Q: The target is the globin domain of anaerobic nitrite reductase Glb1-2 from Medicago truncatula: DFTEEQEALVVKSWNAMKNNSCDLSLKFFTKILEIAPPAKQMFSFLKDSNVPLEQNPKLKPHAMSVFLMTCESAVQLRKAGKVRVRESNLKKLGATHFKTGVQDEHFEVTKQALLETIEEAIPEMWSLAMKNAWAEAHDQLANAIKVEMK

The starting design is a 73-residue minibinder: GLSEEEINKMLTERLKKLQKKVVEEDATEEDYEEYKEIAMAIFANDNKEGIKELRDFFDEHPEFAFELYPMFL

This is the structural model for those sequences.
Amino acid sequence: DFTEEQEALVVKSWNAMKNNSCDLSLKFFTKILEIAPPAKQMFSFLKDSNVPLEQNPKLKPHAMSVFLMTCESAVQLRKAGKVRVRESNLKKLGATHFKTGVQDEHFEVTKQALLETIEEAIPEMWSLAMKNAWAEAHDQLANAIKVEMK
Amino acid sequence: GLSEEEINKMLTERLKKLQKKVVEEDATEEDYEEYKEIAMAIFANDNKEGIKELRDFFDEHPEFAFELYPMFL
Repeated sequence: DFTEEQEALVVKSWNAMKNNSCDLSLKFFTKILEIAPPAKQMFSFLKDSNVPLEQNPKLKPHAMSVFLMTCESAVQLRKAGKVRVRESNLKKLGATHFKTGVQDEHFEVTKQALLETIEEAIPEMWSLAMKNAWAEAHDQLANAIKVEMK
Repeated sequence: GLSEEEINKMLTERLKKLQKKVVEEDATEEDYEEYKEIAMAIFANDNKEGIKELRDFFDEHPEFAFELYPMFL
């Protein structure tokens, strides 16, 4: 469950990071590939590319979408009690992730990358409680998608 | 054709119109899909005004973030 204390930690930490969201998005996506290099096969813009990662023009928009979707959605989780999304869109999200071959371990890699990014961005606020709050927020978002990946 | 600055301005203005439709419950399925495409273009163009508009909207309306961002992974 996502508690009122966990929400407060997510909101406070996001407010501290959000003005750096572009740089953090790039660090976040880079960490996914550092933790699990085979994950690049899930991203069509990467698997056929001959350019270095940092020179790929599709990296930034993809990284920003993924990072901001996670962080901005996490801020809202307790108010709604669940992920707020139209059923049609959630089914499309699930189908897309299923089609690309995303598996549970990929969501775990993404969670680890998120947690490491936040720890590095705001080490003065980092704690076990902060780690658990973001991990729970991530898990609730990921689980909404996983339910539709059939 | 249009300059990069002109394109970025058009994208930002269209984004604002779509956000209003979402808030007012007037958005169609096609509007939601267009929003996602425009958001990706805003990010790809490093459209600073568009990024700011998008972030300001979600600061005010975080309930739409999961719905409107194009992709989670």

Where do they meet?

A: Mostly along the target's helices, where Pro61, Met64, Leu68, Met69 and Leu93 offer nonpolar surface, flanked by charged Lys18, Glu72 and a loop bearing Arg86. The binder uses its second, third and fourth helices and its tail. All structures and binding outcomes here are computed predictions, not measurements.

Q: Each step alters the template, the best design so far. What comes of phenylalanine in place of Ala44, tryptophan in place of Phe66 and alanine in place of Phe72?

A: Predicted binding is far weaker. Originally, Ala44 meets target Pro61, and both phenylalanines lie against target Met69, Leu141 and Ile145. The variant cannot be placed reliably, so no single change can be blamed.

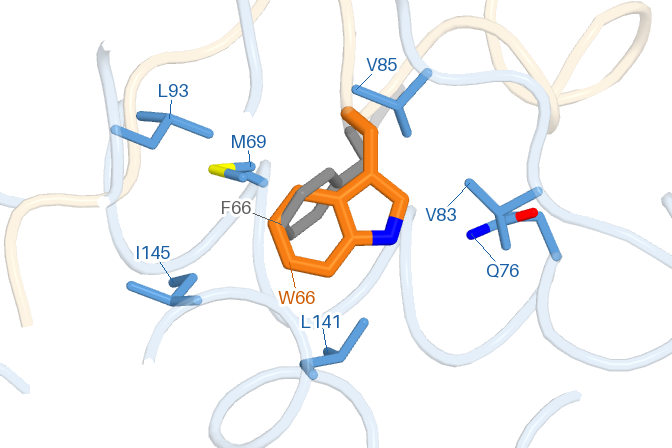
Tryptophan in place of Phe66 near target Met69 and Leu93, with the old side chain gray, the new orange and target residues blue. These views use one predicted model apiece and draw its polar contacts as dashes; the text goes by what most predictions agree on, which may be fewer bonds.

Q: And tyrosine in place of Glu63?

A: The modelled interaction gets weaker. Either residue in this fourth-helix position touches target Arg84, but tyrosine lacks the negative charge that may suit it. Salt bridges to target Lys60 and Lys92 also disappear elsewhere.

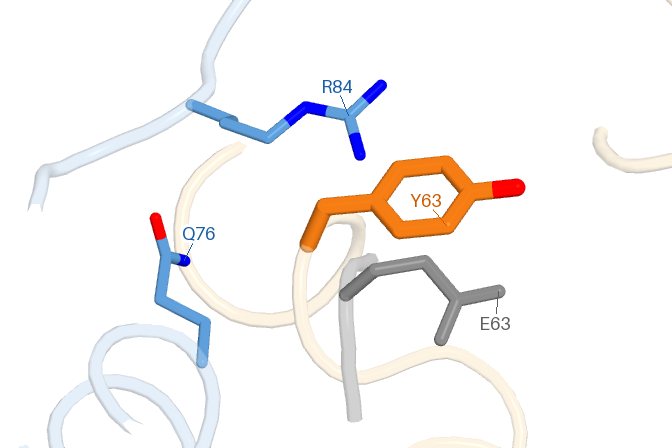
Tyrosine in place of Glu63, with target Gln76 and Arg84.

Q: What about leucine in place of Arg55, glycine in place of Pro62 and leucine in place of Tyr69?

A: Together they are predicted to boost binding, and all three enter the template. Leu55, in the third helix, keeps target Leu68 but leaves target Lys18, perhaps easing repulsion between positive charges. Gly62 only grazes the surface where proline met target Val75 and Gln76. In the tail, Leu69 retains target Leu68 and Met69 while releasing Glu72. Their individual contributions are unresolved.

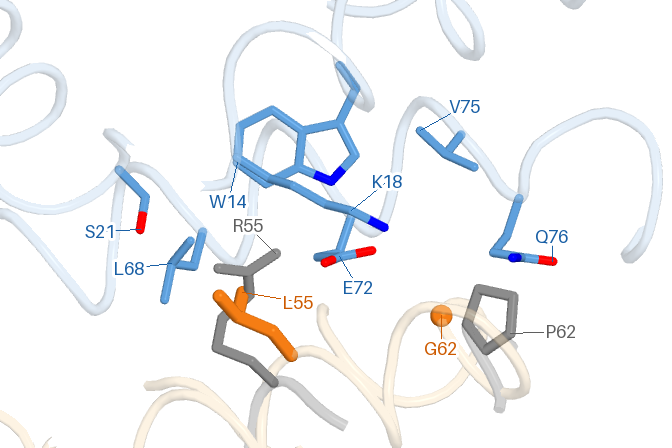
Leucine in place of Arg55 and glycine in place of Pro62, with target Lys18, Leu68 and Gln76.

Q: How does glutamine in place of Tyr32 fare?

A: It is expected to reduce affinity. The second-helix tyrosine rests against target Arg86, whereas glutamine finds no lasting partner. An aromatic face probably suits arginine's flat, charged group.

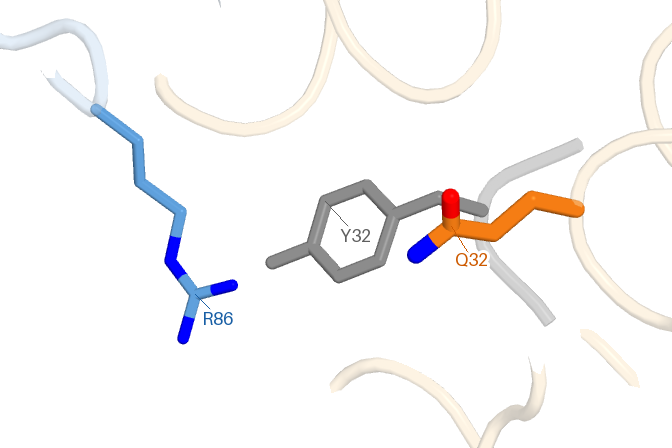
Glutamine in place of Tyr32, with target Arg86.

Q: And valine in place of the binder's Phe43?

A: The modelled interface deteriorates. From the second helix, the ring spans target Pro61, Met64, Ser65 and Leu68. Valine reaches only target Lys60 and Pro61, suggesting that this patch needs size as well as nonpolar character.

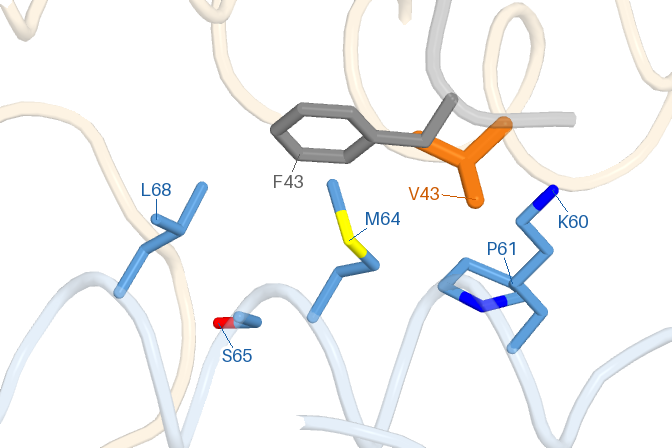
Valine in place of Phe43, with target Pro61, Met64 and Leu68.

Q: What happens with glutamate in place of Met40, proline in place of Gly62 and glutamine in place of Leu73?

A: Predicted binding is weaker, and the binder shifts. Glu40 loses target His62, while Pro62 meets target Gln76 and Arg86. The terminal leucine touched target Phe43, His97, Thr100 and Val102; glutamine keeps only Thr100. Lost nonpolar packing may contribute.

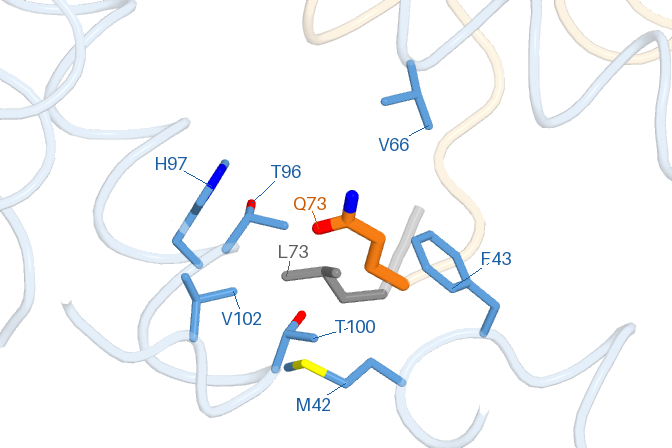
Glutamine in place of Leu73, with target Phe43, His97, Thr100 and Val102.

Q: And isoleucine in place of Met40, phenylalanine in place of Glu67 and aspartate in place of Met71?

A: The modelled interaction gets much weaker, with the binder repositioned. Ile40 loses target His62, and Phe67 cannot keep the salt bridge to target Arg86. Asp71 trades methionine's packing against target Met69, Leu93, His97 and Ile145 for contact with Thr96. Any of these losses could matter.

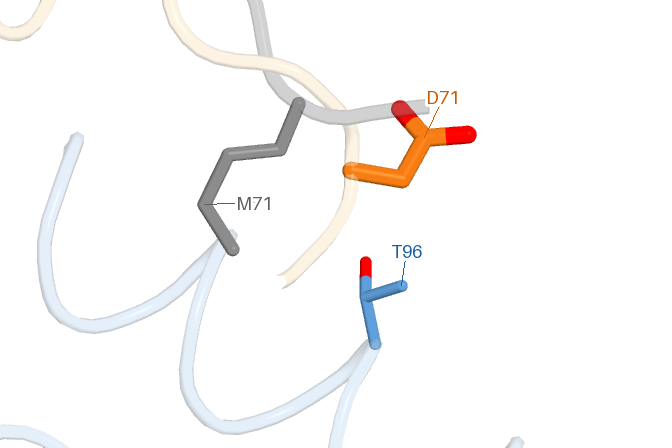
Aspartate in place of Met71 near target Thr96, with the old binder overlaid on the new pose.

Q: What does glutamate in place of Met40 do alone?

A: It is predicted to diminish binding. Methionine in the second helix covers target Pro61 and His62, while glutamate merely brushes Pro61 and Ser65. A carboxylate probably prefers water to this surface.

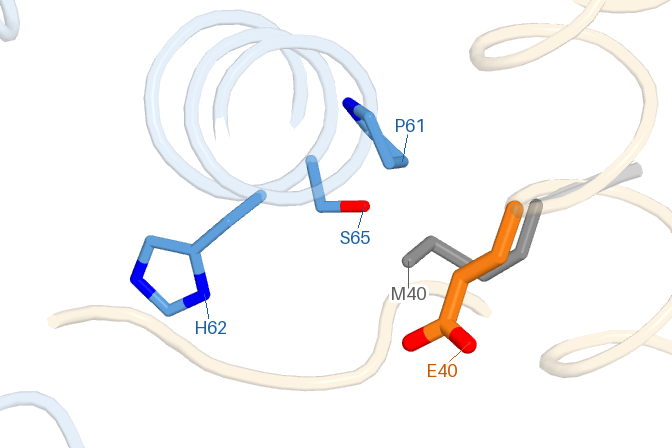
Glutamate in place of Met40, with target Pro61, His62 and Ser65.

Q: And asparagine in place of Gly62?

A: Predicted binding is about the same, so glycine stays. Asparagine rests against target Gln76, but that added contact from the fourth helix brings no evident gain.

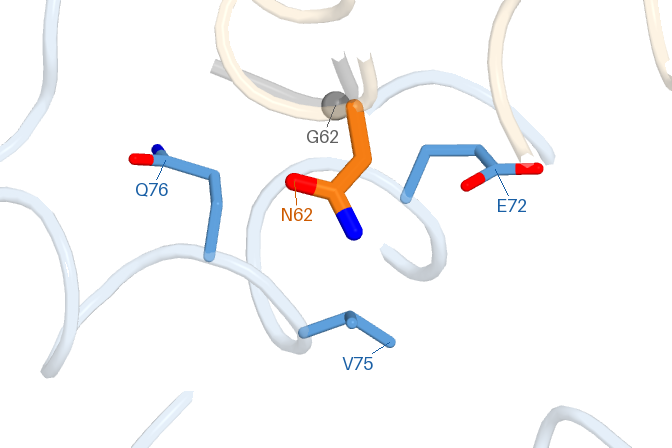
Asparagine in place of Gly62, with target Glu72, Val75 and Gln76.

Q: What about tyrosine in place of Glu60, glutamine in place of Glu67 and asparagine in place of Pro70?

A: The modelled interface deteriorates sharply, and the binder moves. Position 60 has no stable contact either way. Gln67 keeps target Asn89 but loses Val85 and the Arg86 salt bridge. Pro70's backbone hydrogen bond to target Ser65 gives way to an asparagine bond to target Thr96. Both steps replacing Glu67 fare badly, hinting that its charge matters, though neither isolates it.

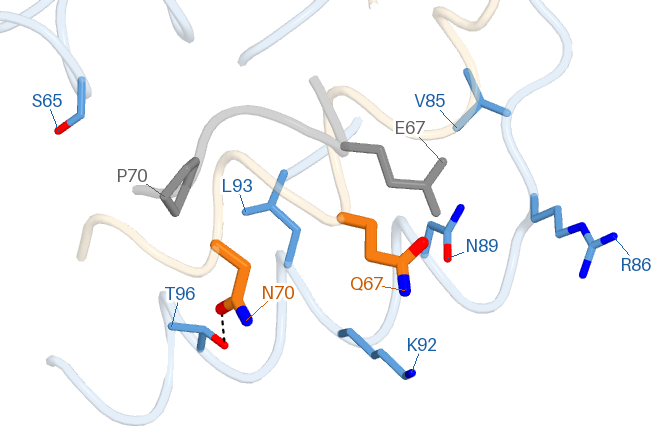
Glutamine in place of Glu67 and asparagine in place of Pro70, with target Ser65, Arg86 and Thr96.

Q: How does methionine in place of Ala65 fare?

A: Expected affinity is essentially unchanged, and alanine stays. The longer fourth-helix side chain adds target Met69 to the existing contact with target Glu72, but losses elsewhere around target Arg86 may offset that.

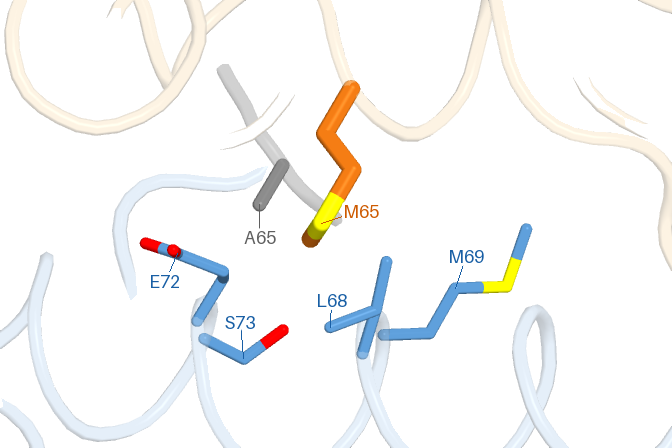
Methionine in place of Ala65, with target Met69 and Glu72.

Q: And aspartate in place of Phe64?

A: Predicted binding is much weaker. The fourth-helix ring leans on target Arg84, whereas aspartate makes no persistent contact despite its complementary charge. Binder Tyr32, Phe43 and Leu55 also lose contacts, so the damage may extend beyond one position.

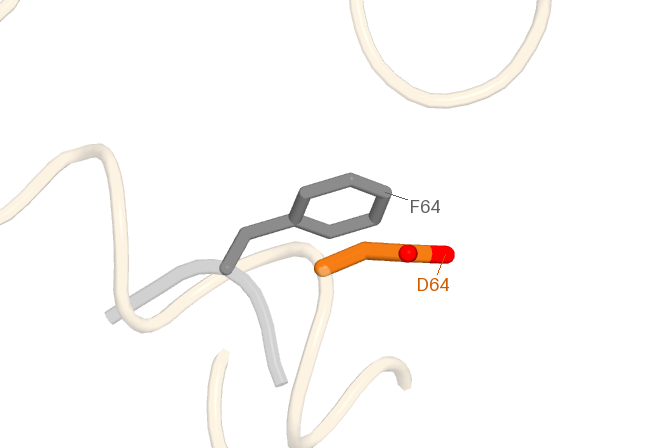
Aspartate in place of Phe64, with the old binder overlaid on the new pose and no target residue near enough to draw.

Q: What comes of glycine in place of Met40, tryptophan in place of Phe66 and histidine in place of Phe72?

A: The combination is expected to reduce affinity. Gly40 scarcely reaches target Pro61 and loses His62. Trp66 remains against target Met69, Val85 and Leu93, and His72 touches target His62, as phenylalanine does in this template. Losing methionine's packing is a plausible cause, but is not isolated here.

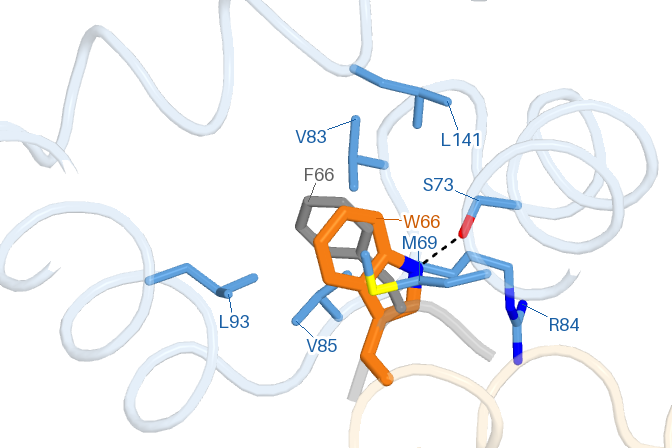
Tryptophan in place of Phe66, with target Met69, Ser73, Val85 and Leu93.

Q: And tryptophan in place of Phe66 by itself?

A: The modelled interaction holds about level, so phenylalanine remains. Both rings contact target Met69, Val85 and Leu141 and have hydrogen bonding to Ser73 at their position. The pocket apparently accepts either, suggesting that the earlier setbacks involving tryptophan depend on the accompanying changes.

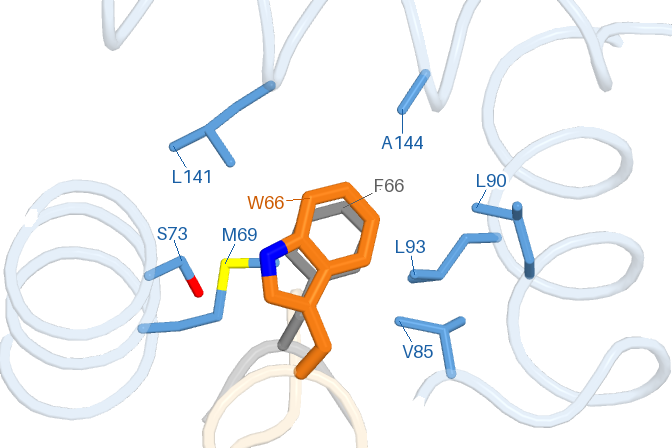
Tryptophan in place of Phe66, with target Ser73, Leu90, Leu141 and Ala144.

Q: What about histidine in place of Ala65?

A: This is predicted to diminish binding. Alanine's contact with target Glu72 vanishes, histidine finds no stable partner, and the binder shifts. A rigid, polar ring may fit poorly where flexible methionine is tolerated.

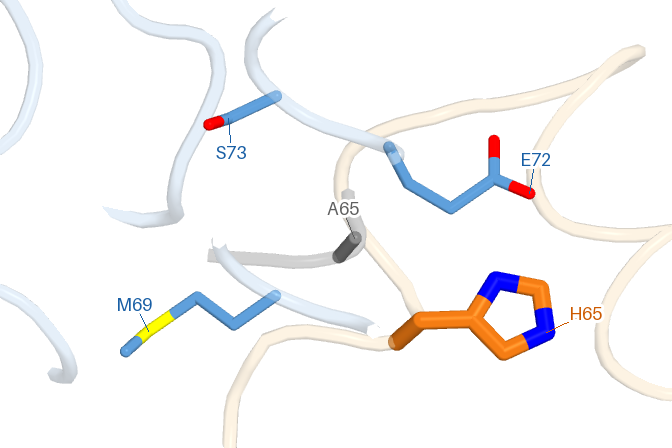
Histidine in place of Ala65, with target Met69, Glu72 and Ser73.

Q: And proline in place of Phe72?

A: Predicted binding is slightly stronger, and proline joins the template. It keeps target His62, adds target Phe43 and Val66, and forms backbone hydrogen bonding with target Ser44. Its restricted backbone may help settle the tail.

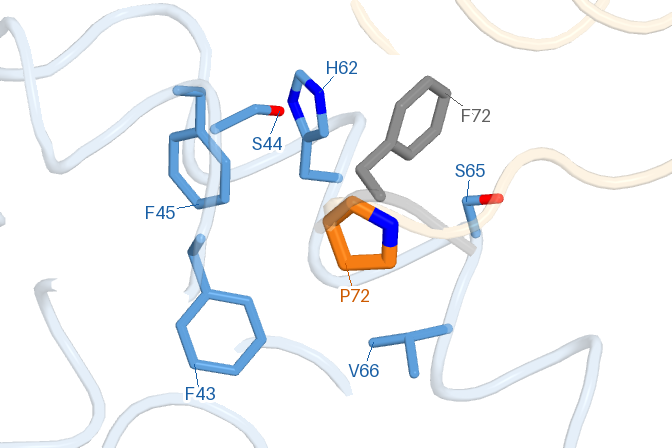
Proline in place of Phe72, with target Phe43, Ser44, His62 and Val66.

Q: What does proline in place of Gly62 do alone?

A: The modelled interaction probably gets weaker, so glycine stays. Proline touches target Val75, Gln76 and Lys79, where glycine makes little contact, so this packing does not explain the result. Since asparagine is tolerated, proline's backbone constraint may be responsible.

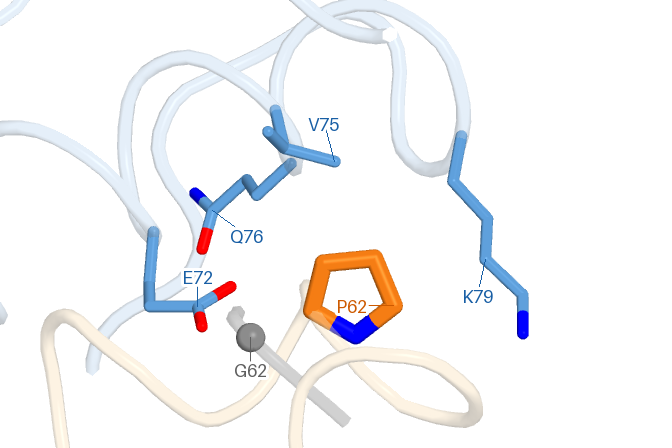
Proline in place of Gly62, with target Val75, Gln76 and Lys79.

Q: And valine in place of Ala65?

A: The modelled interface improves, and valine is carried forward. In this template alanine only skims the target, while valine packs against target Met69 and Glu72. Methionine reached both without benefit in the earlier template, so valine's compact shape may be what counts.

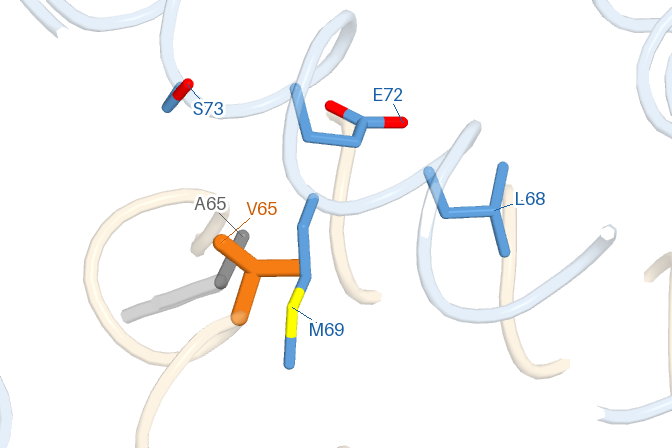
Valine in place of Ala65, with target Leu68, Met69, Glu72 and Ser73.

Q: Which design is best overall?

A: The one carrying Leu55, Gly62, Val65, Leu69 and Pro72, whose predicted binding is far stronger than the start's: GLSEEEINKMLTERLKKLQKKVVEEDATEEDYEEYKEIAMAIFANDNKEGIKELLDFFDEHGEFVFELLPMPL

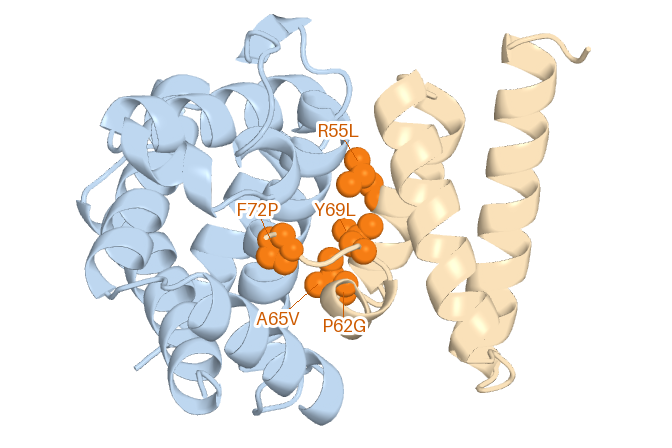
The final complex, with the target pale blue, the binder pale orange and side chains differing from the start as orange spheres.

Q: What does this target want from a binder?

A: The predictions favor broad nonpolar coverage: binder Met40 and Phe43 around target Pro61, compact Val65 against target Met69, and phenylalanine or tryptophan at binder position 66 beside target Val85. They also favor aromatic residues at binder positions 32 and 64, although their arginine contacts do not persist in the final model, and slightly favor proline at 72.

With support only from combined changes, they favor binder Leu55 and Leu69 on target Leu68, binder Glu67 paired with target Arg86, and nonpolar Met71 and Leu73 in the tail. In the binder, they disfavor acidic residues at 40 or 64, a small side chain at 43, tyrosine at 63, histidine at 65 and probably proline at 62.